# Sequential mutation of a helical minibinder against the ribosomal protein bS16

The target was bS16, a protein of the small ribosomal subunit in bacteria. The sequence studied may represent one domain of it. The binder was a 94-residue helical minibinder, altered in successive rounds. Each mutant was compared with the parent sequence, meaning the best design reached by that point, and its mutations were carried forward only if it replaced that parent. All structures and binding outcomes described here were computed from predicted interfaces; none has been measured, and whether any of these designs truly binds is unknown.

Target sequence: MAVRIRLARIGGKKQPSYRIIVTDSENINLSNHLEQIGFYNPRAEKDNIKIDLAKYDNWIKKGAKPTETVATLIKALRRANPPA

Starting binder sequence: EEAFEDLLAEIARLEGYSDEEFIISLVLAVEIIEIEEVDDEEEAEQLFNIILALVEARIRAAEDEEMREEFRRRRRRVRRRRRRIKRRIRRRRQ

Here is the predicted structure of the unmutated complex.
């Protein structure tokens, strides 16, 4: 079983909305994911992306593998909002 | 079709972003082109041509070598994704 953290489209075709989800790579049906840890809304002018970094770190500790896109997003978000 | 227009508008806004915002939004835009499975080769080429032009401008404007190399790395990844997406489109048309 391979657990991935990836960006996925949800909702209808008329209003695109994206989420950062944790999923089992054996499950092709993305609506049956293990957990949602963030979202991205390209139509929003502010707060258009949010990722729960604590949940992300916990899944990484459990052996989850992020896609290149998610890994880059996490790195950039941490740089913009350094931990105290 | 609606995804294309939304992507084009988002890509147009990248020019005014800080370097950090640019990288975040660039990575998202490229991934969304792939997720939306843009199936028109001309539309995909147009989106990628604009993206690459914006990345080239950042390479030329970069103030230090570390940032310049980061944008060069982004350019390589964008070119790789463009090639993959165009191959996918051509295979579907067969």
């Amino acid at each position: 079983m391979a657990v991935r953290i990836r960006l996925a489209r949800i909702g209808g075709k008329k209003q695109p909305s994206y989420r950062i989800i944790v999923t089992d790579s054996e499950n092709i049906n993305l609506s049956n994911h293990l957990e949602q840890i963030g979202f991205y809304n390209p139509r929003a002018e502010k707060d258009n992306i949010k990722i729960d970094l604590a949940k992300y770190d916990n899944w990484i500790k459990k052996g989850a593998k992020p896609t290149e896109t998610v890994a880059t997003l996490i790195k950039a978000l941490r740089r913009a909002n350094p931990p105290a | 079709e609606e995804a294309f227009e939304d992507l084009l508008a988002e890509i147009a806004r990248l020019e005014g972003y800080s370097d950090e915002e640019f990288i975040i939004s660039l990575v998202l835009a490229v991934e969304i082109i792939e997720i939306e499975e843009v199936d028109d080769e001309e539309e995909a080429e147009q989106l990628f041509n604009i993206i690459l032009a914006l990345v080239e401008a950042r390479i030329r404007a970069a103030e230090d070598e570390e940032m310049r190399e980061e944008f060069r790395r982004r350019r390589r990844r964008v070119r790789r994704r463009r090639r993959r997406i165009k191959r996918r489109i051509r295979r579907r048309r067969q």

## The target site and the starting interface

The site on bS16 combined a greasy surface with a basic rim. L7, Y18, Y40 and I49 formed one apolar region, and L73, A76 and L77 continued it along a helix that also presented T69 and T72. Around these lay the positive charges of R9, K14, R43 and R79, with E45 and E68 as acidic exceptions.

The starting binder covered this surface mainly with its second helix. Binder residues I24, V27, L28, I32 and I35 supplied apolar contacts, while E31 both touched T69 and hydrogen-bonded to it. Charged residues worked at the edges: D6 paired with R43, E20 with R79, E36 with R9, and R77, on the fourth helix, with E68 of the target.

## E36→R

When E36→R was introduced into the parent sequence, binding to the target was predicted to be weakened. In the parent, E36 lay near the end of the second helix, where it formed a salt bridge with R9 of the target and a hydrogen bond to Y18. The arginine could not be placed with confidence, so its new contacts are unknown. The likely reason for the loss was charge: a positive side chain replaced a negative one beside a basic part of bS16. The parent was retained.

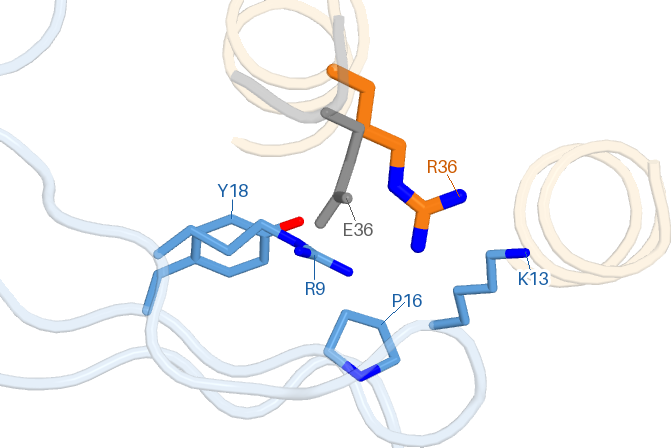
Close-up of E36→R, with the old side chain in gray, the new one in orange and target residues R9, K13, P16 and Y18 in blue. Each close-up shows one of several predicted models, with close polar atoms joined by dashes; some don't hold up in repeat predictions, and the text doesn't count them.

## E21→Q

It was again binding to the target that was assessed for the E21→Q mutant, which was predicted to bind about as strongly as the parent sequence. E21, on the second helix, had no lasting contact with the target. Glutamine, similar in size but uncharged, made only a slight contact with N48. So marginal a change at the interface probably explains the flat result, and the mutation was not kept.

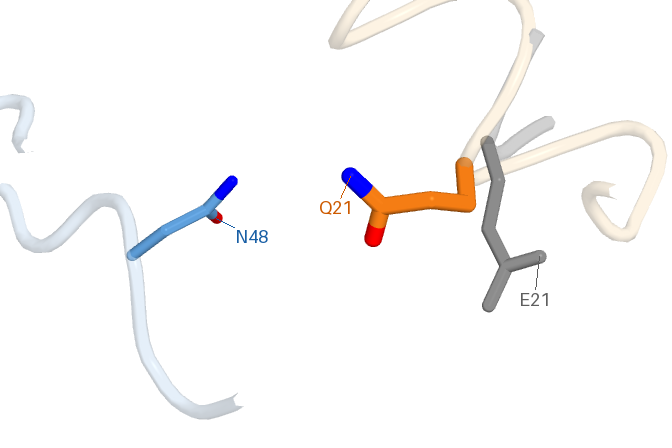
Close-up of E21→Q, with target residue N48.

## E20→Q

Frankly, the E20→Q mutant looked like a wash in predicted binding. E20 had formed a salt bridge with R79 of the target. The neutral glutamine gave up that charge pairing but rested against A80 instead. The new contact may have offset the lost one, although the model does not separate the two effects. The parent sequence remained unchanged.

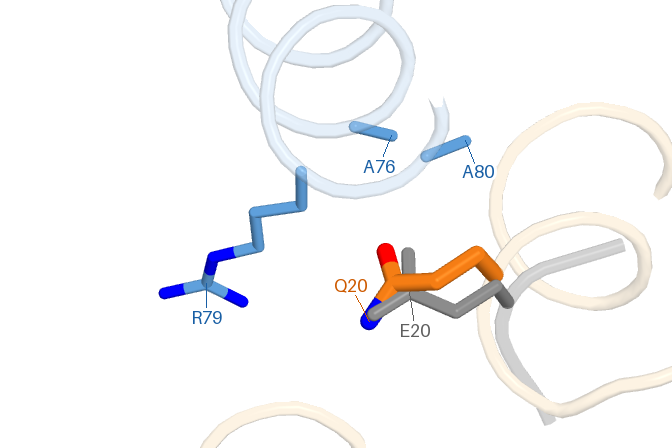
Close-up of E20→Q, with target residues A76, R79 and A80.

## D6→S

When D6→S was introduced into the parent sequence, predicted binding was left essentially unchanged. D6, on the first helix, had paired with R43 of the target, whereas the small, uncharged serine kept no steady contact there. Elsewhere, the binder's L28 gained a contact with L7. The salt bridge to R43 therefore appeared to contribute little on balance, perhaps because the additional apolar contact compensated for it. The mutation was not carried forward.

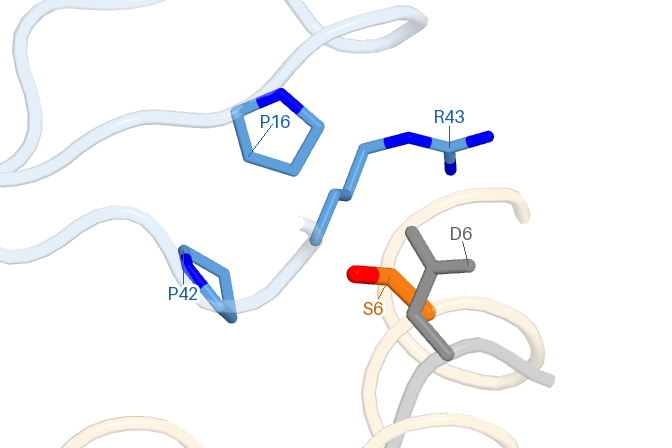
Close-up of D6→S, with target residues P16, P42 and R43.

## E10→Q

The E10→Q mutant, assessed in the same way, was predicted to bind more strongly than the parent sequence. E10, on the first helix, had made only faint contact with Y40 and P42 of the target. Glutamine at the same position formed a hydrogen bond to Y40, and L28 of the binder also gained a contact with L7. A plausible reason is that a neutral polar side chain suited the edge of this aromatic residue better than a charged one. E10→Q was carried forward into a new parent.

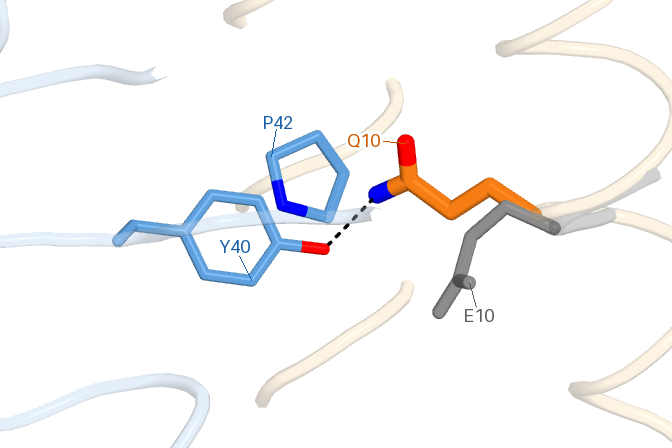
Close-up of E10→Q, with target residues Y40 and P42.

## M67→L

In all honesty, the M67→L mutant looked like a large step backward in predicted binding. M67 belonged to the fourth helix and had no steady contact with the target, so no interface interaction was visibly removed. With leucine in its place, the residue could no longer be positioned confidently against bS16. Both side chains are apolar, and the contacts do not explain why the exchange was so costly in the model. The parent kept its methionine.

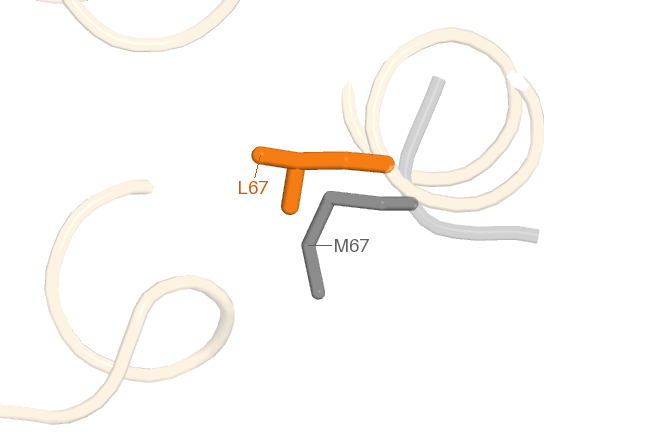
Close-up of M67→L, with the mutant laid onto the earlier design's pose and no target residue near enough to be drawn.

## S25→Q

When S25→Q was introduced into the parent sequence, binding to the target was predicted to be improved. S25, on the second helix, had made no steady contact, while the longer glutamine reached N48 and hydrogen-bonded to it. Other contacts shifted as well. Binder residue R13 came to rest on E45, and the side chain of Y17 hydrogen-bonded to the backbone of E45; in exchange, L28 lost L7 and E36 lost its packing against R9, though not its salt bridge. The gain probably reflected the added polar contacts around N48 and E45. S25→Q joined E10→Q in the parent.

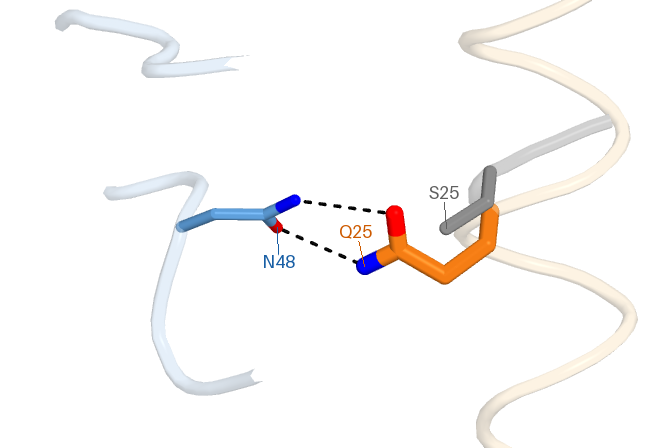
Close-up of S25→Q, with target residue N48.

## E36→W

For the E36→W mutant, binding to the target was predicted to be far weaker than for the parent sequence. Tryptophan retained a hydrogen bond to Y18 and packed against P16, but the salt bridge between E36 and R9 disappeared. The new aromatic contact evidently did not make up for this in the model. Loss of negative charge opposite R9 is a reasonable explanation, and it agrees with the earlier result for arginine. Glutamate was retained.

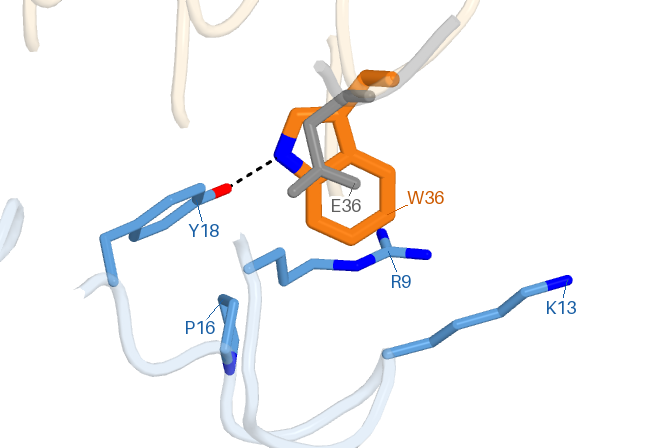
Close-up of E36→W, with target residues R9, K13, P16 and Y18.

## V27→S

The V27→S mutant, to be candid, looked like a severe step backward in predicted binding. V27 sat in the middle of the second helix and packed on T69, T72 and L73 of the target. Serine kept contact with T69 alone, adding a hydrogen bond from its own backbone to that residue. Some polar contacts appeared elsewhere, including a salt bridge between the binder's R81 and E68, but R13 and Y17 lost E45, and I24 lost L77. The small, polar side chain was probably a poor substitute for an apolar one here. The parent was unchanged.

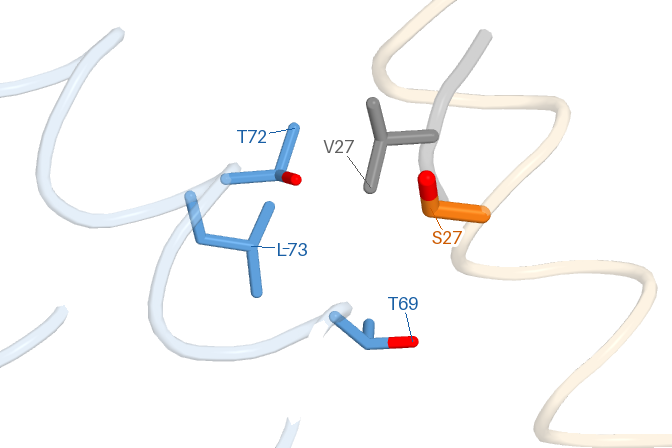
Close-up of V27→S, with target residues T69, T72 and L73.

## E36→Y

When E36→Y was introduced into the parent sequence, predicted binding was greatly weakened. Tyrosine made only glancing contact with R9, K14, P16 and Y18, and both the salt bridge to R9 and the hydrogen bond to Y18 were lost. An aromatic hydroxyl group did not replace the charge of glutamate, which is the likeliest reason for the decline. The mutation was set aside.

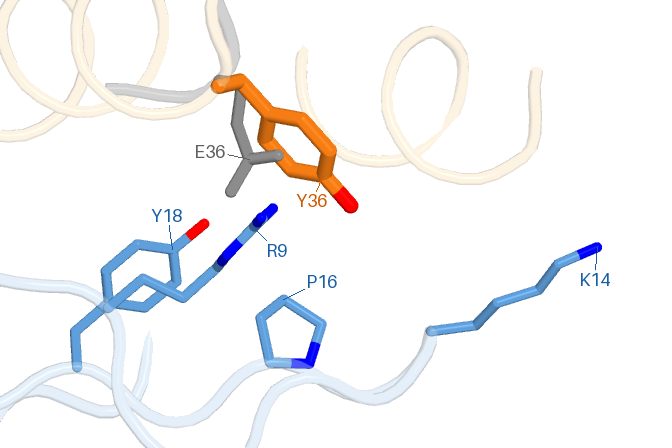
Close-up of E36→Y, with target residues R9, K14, P16 and Y18.

## Y17→R

Assessed for binding to the target, the Y17→R mutant was predicted to perform about as well as the parent sequence. Y17 lay in the loop before the second helix, and its side chain hydrogen-bonded to the backbone of E45. Arginine preserved that type of interaction. Meanwhile E20 gained a packing contact with R79, and the binder's R81 lost a hydrogen bond to T69. The preserved contact with E45 may account for the neutral result. Tyrosine stayed in the parent.

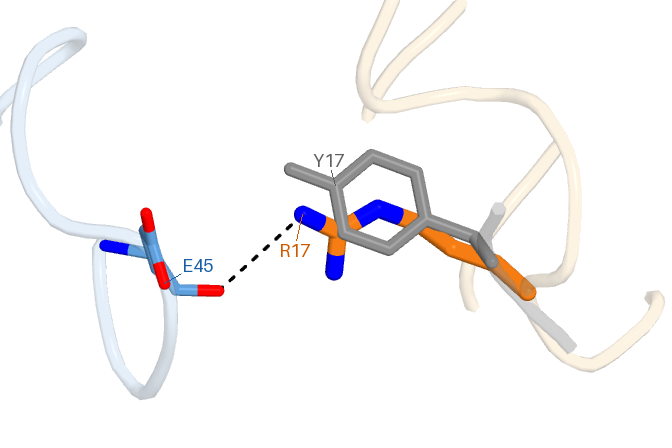
Close-up of Y17→R, with target residue E45.

## I23→R

Plainly, the I23→R mutant looked like a step backward in predicted binding. I23, on the second helix, had only grazed A76 of the target. Arginine placed a positive charge close to R79, which is also positive, and the neighboring I24 lost its contact with L77. Repulsion between like charges probably contributed to the loss. The mutation was not kept.

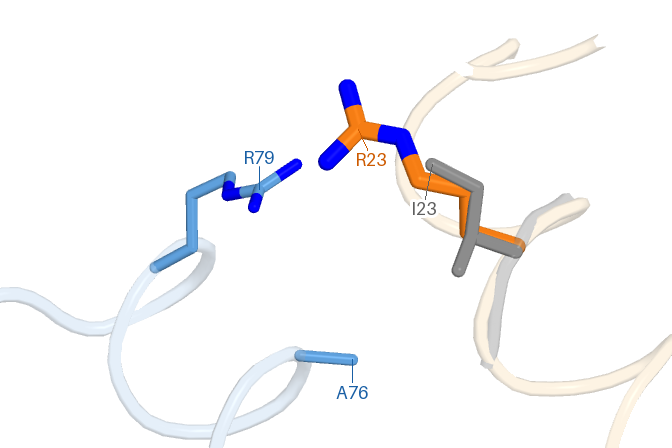
Close-up of I23→R, with target residues A76 and R79.

## R13→H + I23→S + V27→P + R80→H

When R13→H, I23→S, V27→P and R80→H were introduced together into the parent sequence, binding was predicted to be much weaker. None of the four new residues could be placed confidently against the target. In the parent, R13 had contacted E45 and hydrogen-bonded to the backbone of P42, V27 had packed on T69, T72 and L73, I23 had touched A76 slightly, and R80 had made no steady contact. Proline commonly disrupts helices, so V27→P is a reasonable suspect, but the combination does not isolate its effect. The parent was retained.

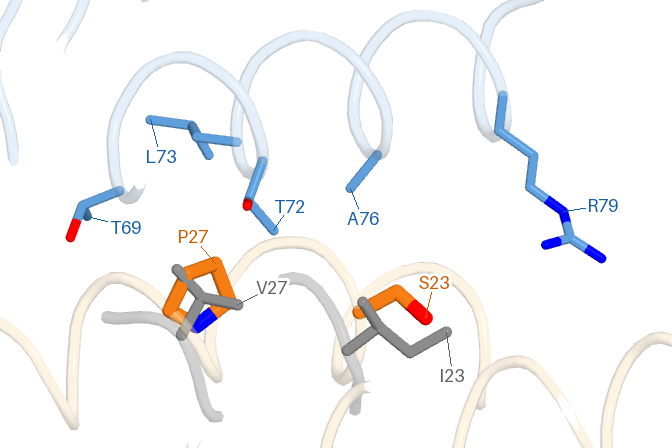
Close-up of V27→P and I23→S, with target residues T69, T72, L73, A76 and R79.

## V27→I

Judged by its binding to the target, the V27→I mutant was predicted to bind more strongly than the parent sequence. Isoleucine continued to pack on T72 and L73, although the contact with T69 was no longer seen. E20 of the binder additionally came to rest on A80. The larger apolar side chain probably filled this part of the interface better than valine had. V27→I was carried forward, alongside E10→Q and S25→Q.

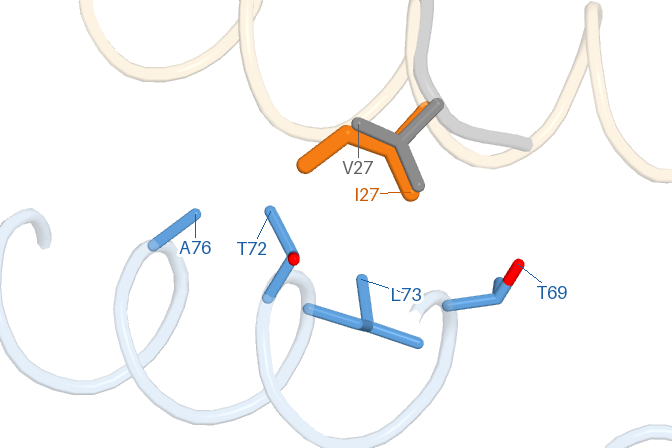
Close-up of V27→I, with target residues T69, T72, L73 and A76.

## E20→D

On balance, the E20→D mutant looked like a wash in predicted binding. In this parent, E20 both paired with R79 of the target and packed on R79 and A80. The shorter aspartate kept only the contact with A80, and R77 of the binder lost a hydrogen bond to T72. The contacts suggest a loss that the overall prediction did not show, so the result remains partly unexplained. E20 stayed in place.

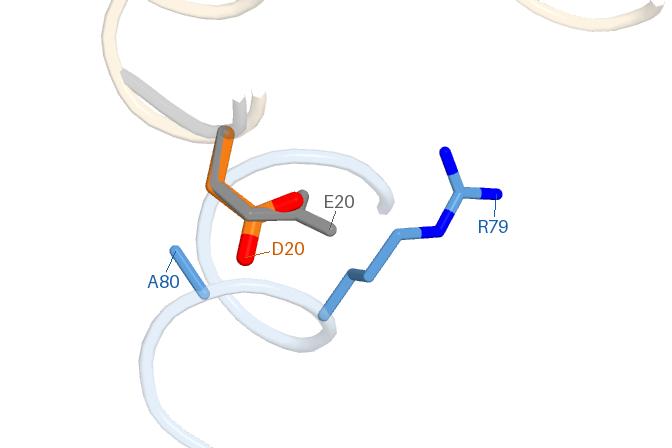
Close-up of E20→D as a single mutation, with target residues R79 and A80.

## A3→M + D6→Q + E20→D + E37→D

When A3→M, D6→Q, E20→D and E37→D were introduced together into the parent sequence, binding to the target was predicted to be improved. M3 gained light contact with P16 and Y18. Q6 only skimmed P42 and R43, where D6 had formed a salt bridge with R43. D20 this time kept the salt bridge with R79 as well as the contact with A80, and position 37, in a loop, touched nothing steadily before or after. Since E20→D alone had been neutral in this same parent, the gain probably depended on the other mutations or on the combination, but no single one can be credited. All four were carried forward.

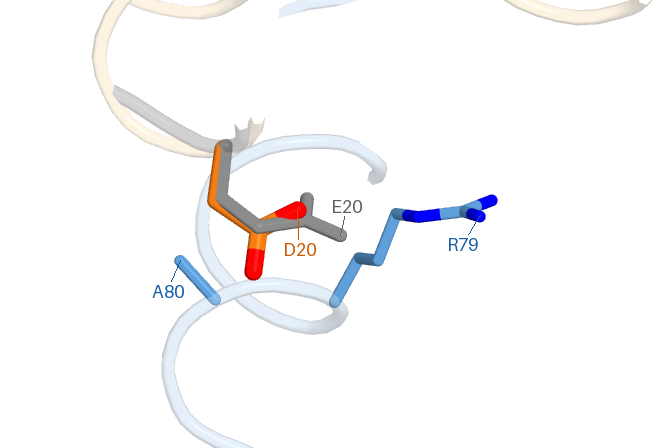
Close-up of E20→D within the four-mutation combination, with target residues R79 and A80.

## Y17→R + L28→V + E66→R + R77→K

The mutant combining Y17→R, L28→V, E66→R and R77→K was predicted to bind the target less strongly than the parent sequence. R17 only brushed E45, V28 lost I49 while keeping Y40 and L73, and R66 replaced a salt bridge to R79 with a faint contact between like charges. K77 kept its salt bridge with E68 but lost packing there and a hydrogen bond to T72. Reduced apolar contact and reversed charge are both plausible causes, which this combination cannot separate. The parent was left as it was.

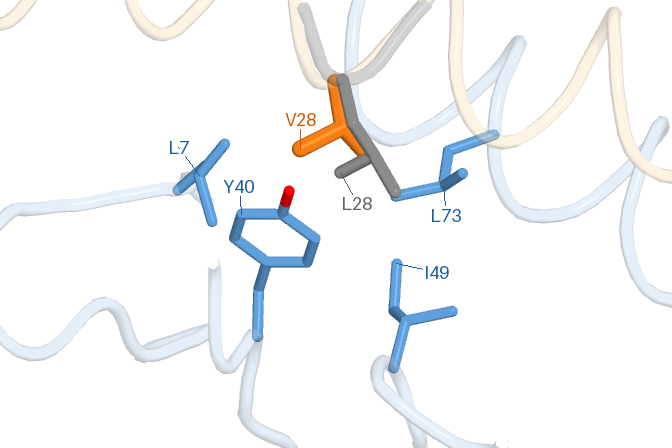
Close-up of L28→V, with target residues L7, Y40, I49 and L73.

## The final design

The best design overall was therefore the parent carrying A3→M, D6→Q, E10→Q, E20→D, S25→Q, V27→I and E37→D. Its binding was predicted to be far stronger than that of the starting design, with a confidently modelled interface.

Final binder sequence: EEMFEQLLAQIARLEGYSDDEFIIQLILAVEIIEIEDVDDEEEAEQLFNIILALVEARIRAAEDEEMREEFRRRRRRVRRRRRRIKRRIRRRRQ

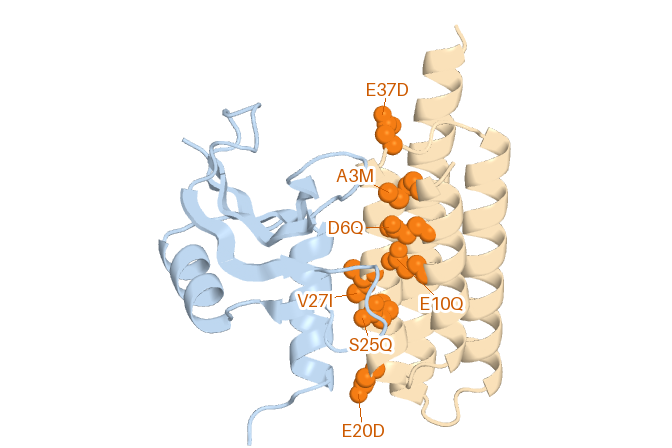
The whole final complex, with the target in pale blue, the binder in pale orange and the side chains that differ from the start shown as orange spheres.

## What bS16 favors in a binder

The predictions favor a binder whose second helix presents an apolar face to bS16. I24, I27, L28, I32 and I35 of the final design covered the surface from L7, Y18 and Y40 to L73, A76 and L77. Position 27 gave the clearest evidence: isoleucine was preferred to valine, and serine was strongly disfavored. Trimming L28 may also be unwise, though it was tested only in combination.

Negative charge is favored at position 36, opposite R9, where arginine, tryptophan and tyrosine were all predicted to be worse. Not every salt bridge mattered equally, however. Position 20 tolerated glutamate, glutamine or aspartate, and losing the D6 pairing with R43 was neutral when serine replaced it. Added positive charge near R79 is best avoided at position 23, and perhaps at position 66, where the evidence came only from a combination. On the fourth helix, R77 is a sensible residue to keep opposite E68.

Neutral polar side chains appear to suit the rim. Glutamine was favored at position 10, near Y40, and at position 25, near N48, while position 17 accepted either tyrosine or arginine near E45 when changed alone. Finally, M67 is best left alone: replacing it was predicted to be very costly despite its lack of target contact, a reminder that interface contacts do not account for every outcome.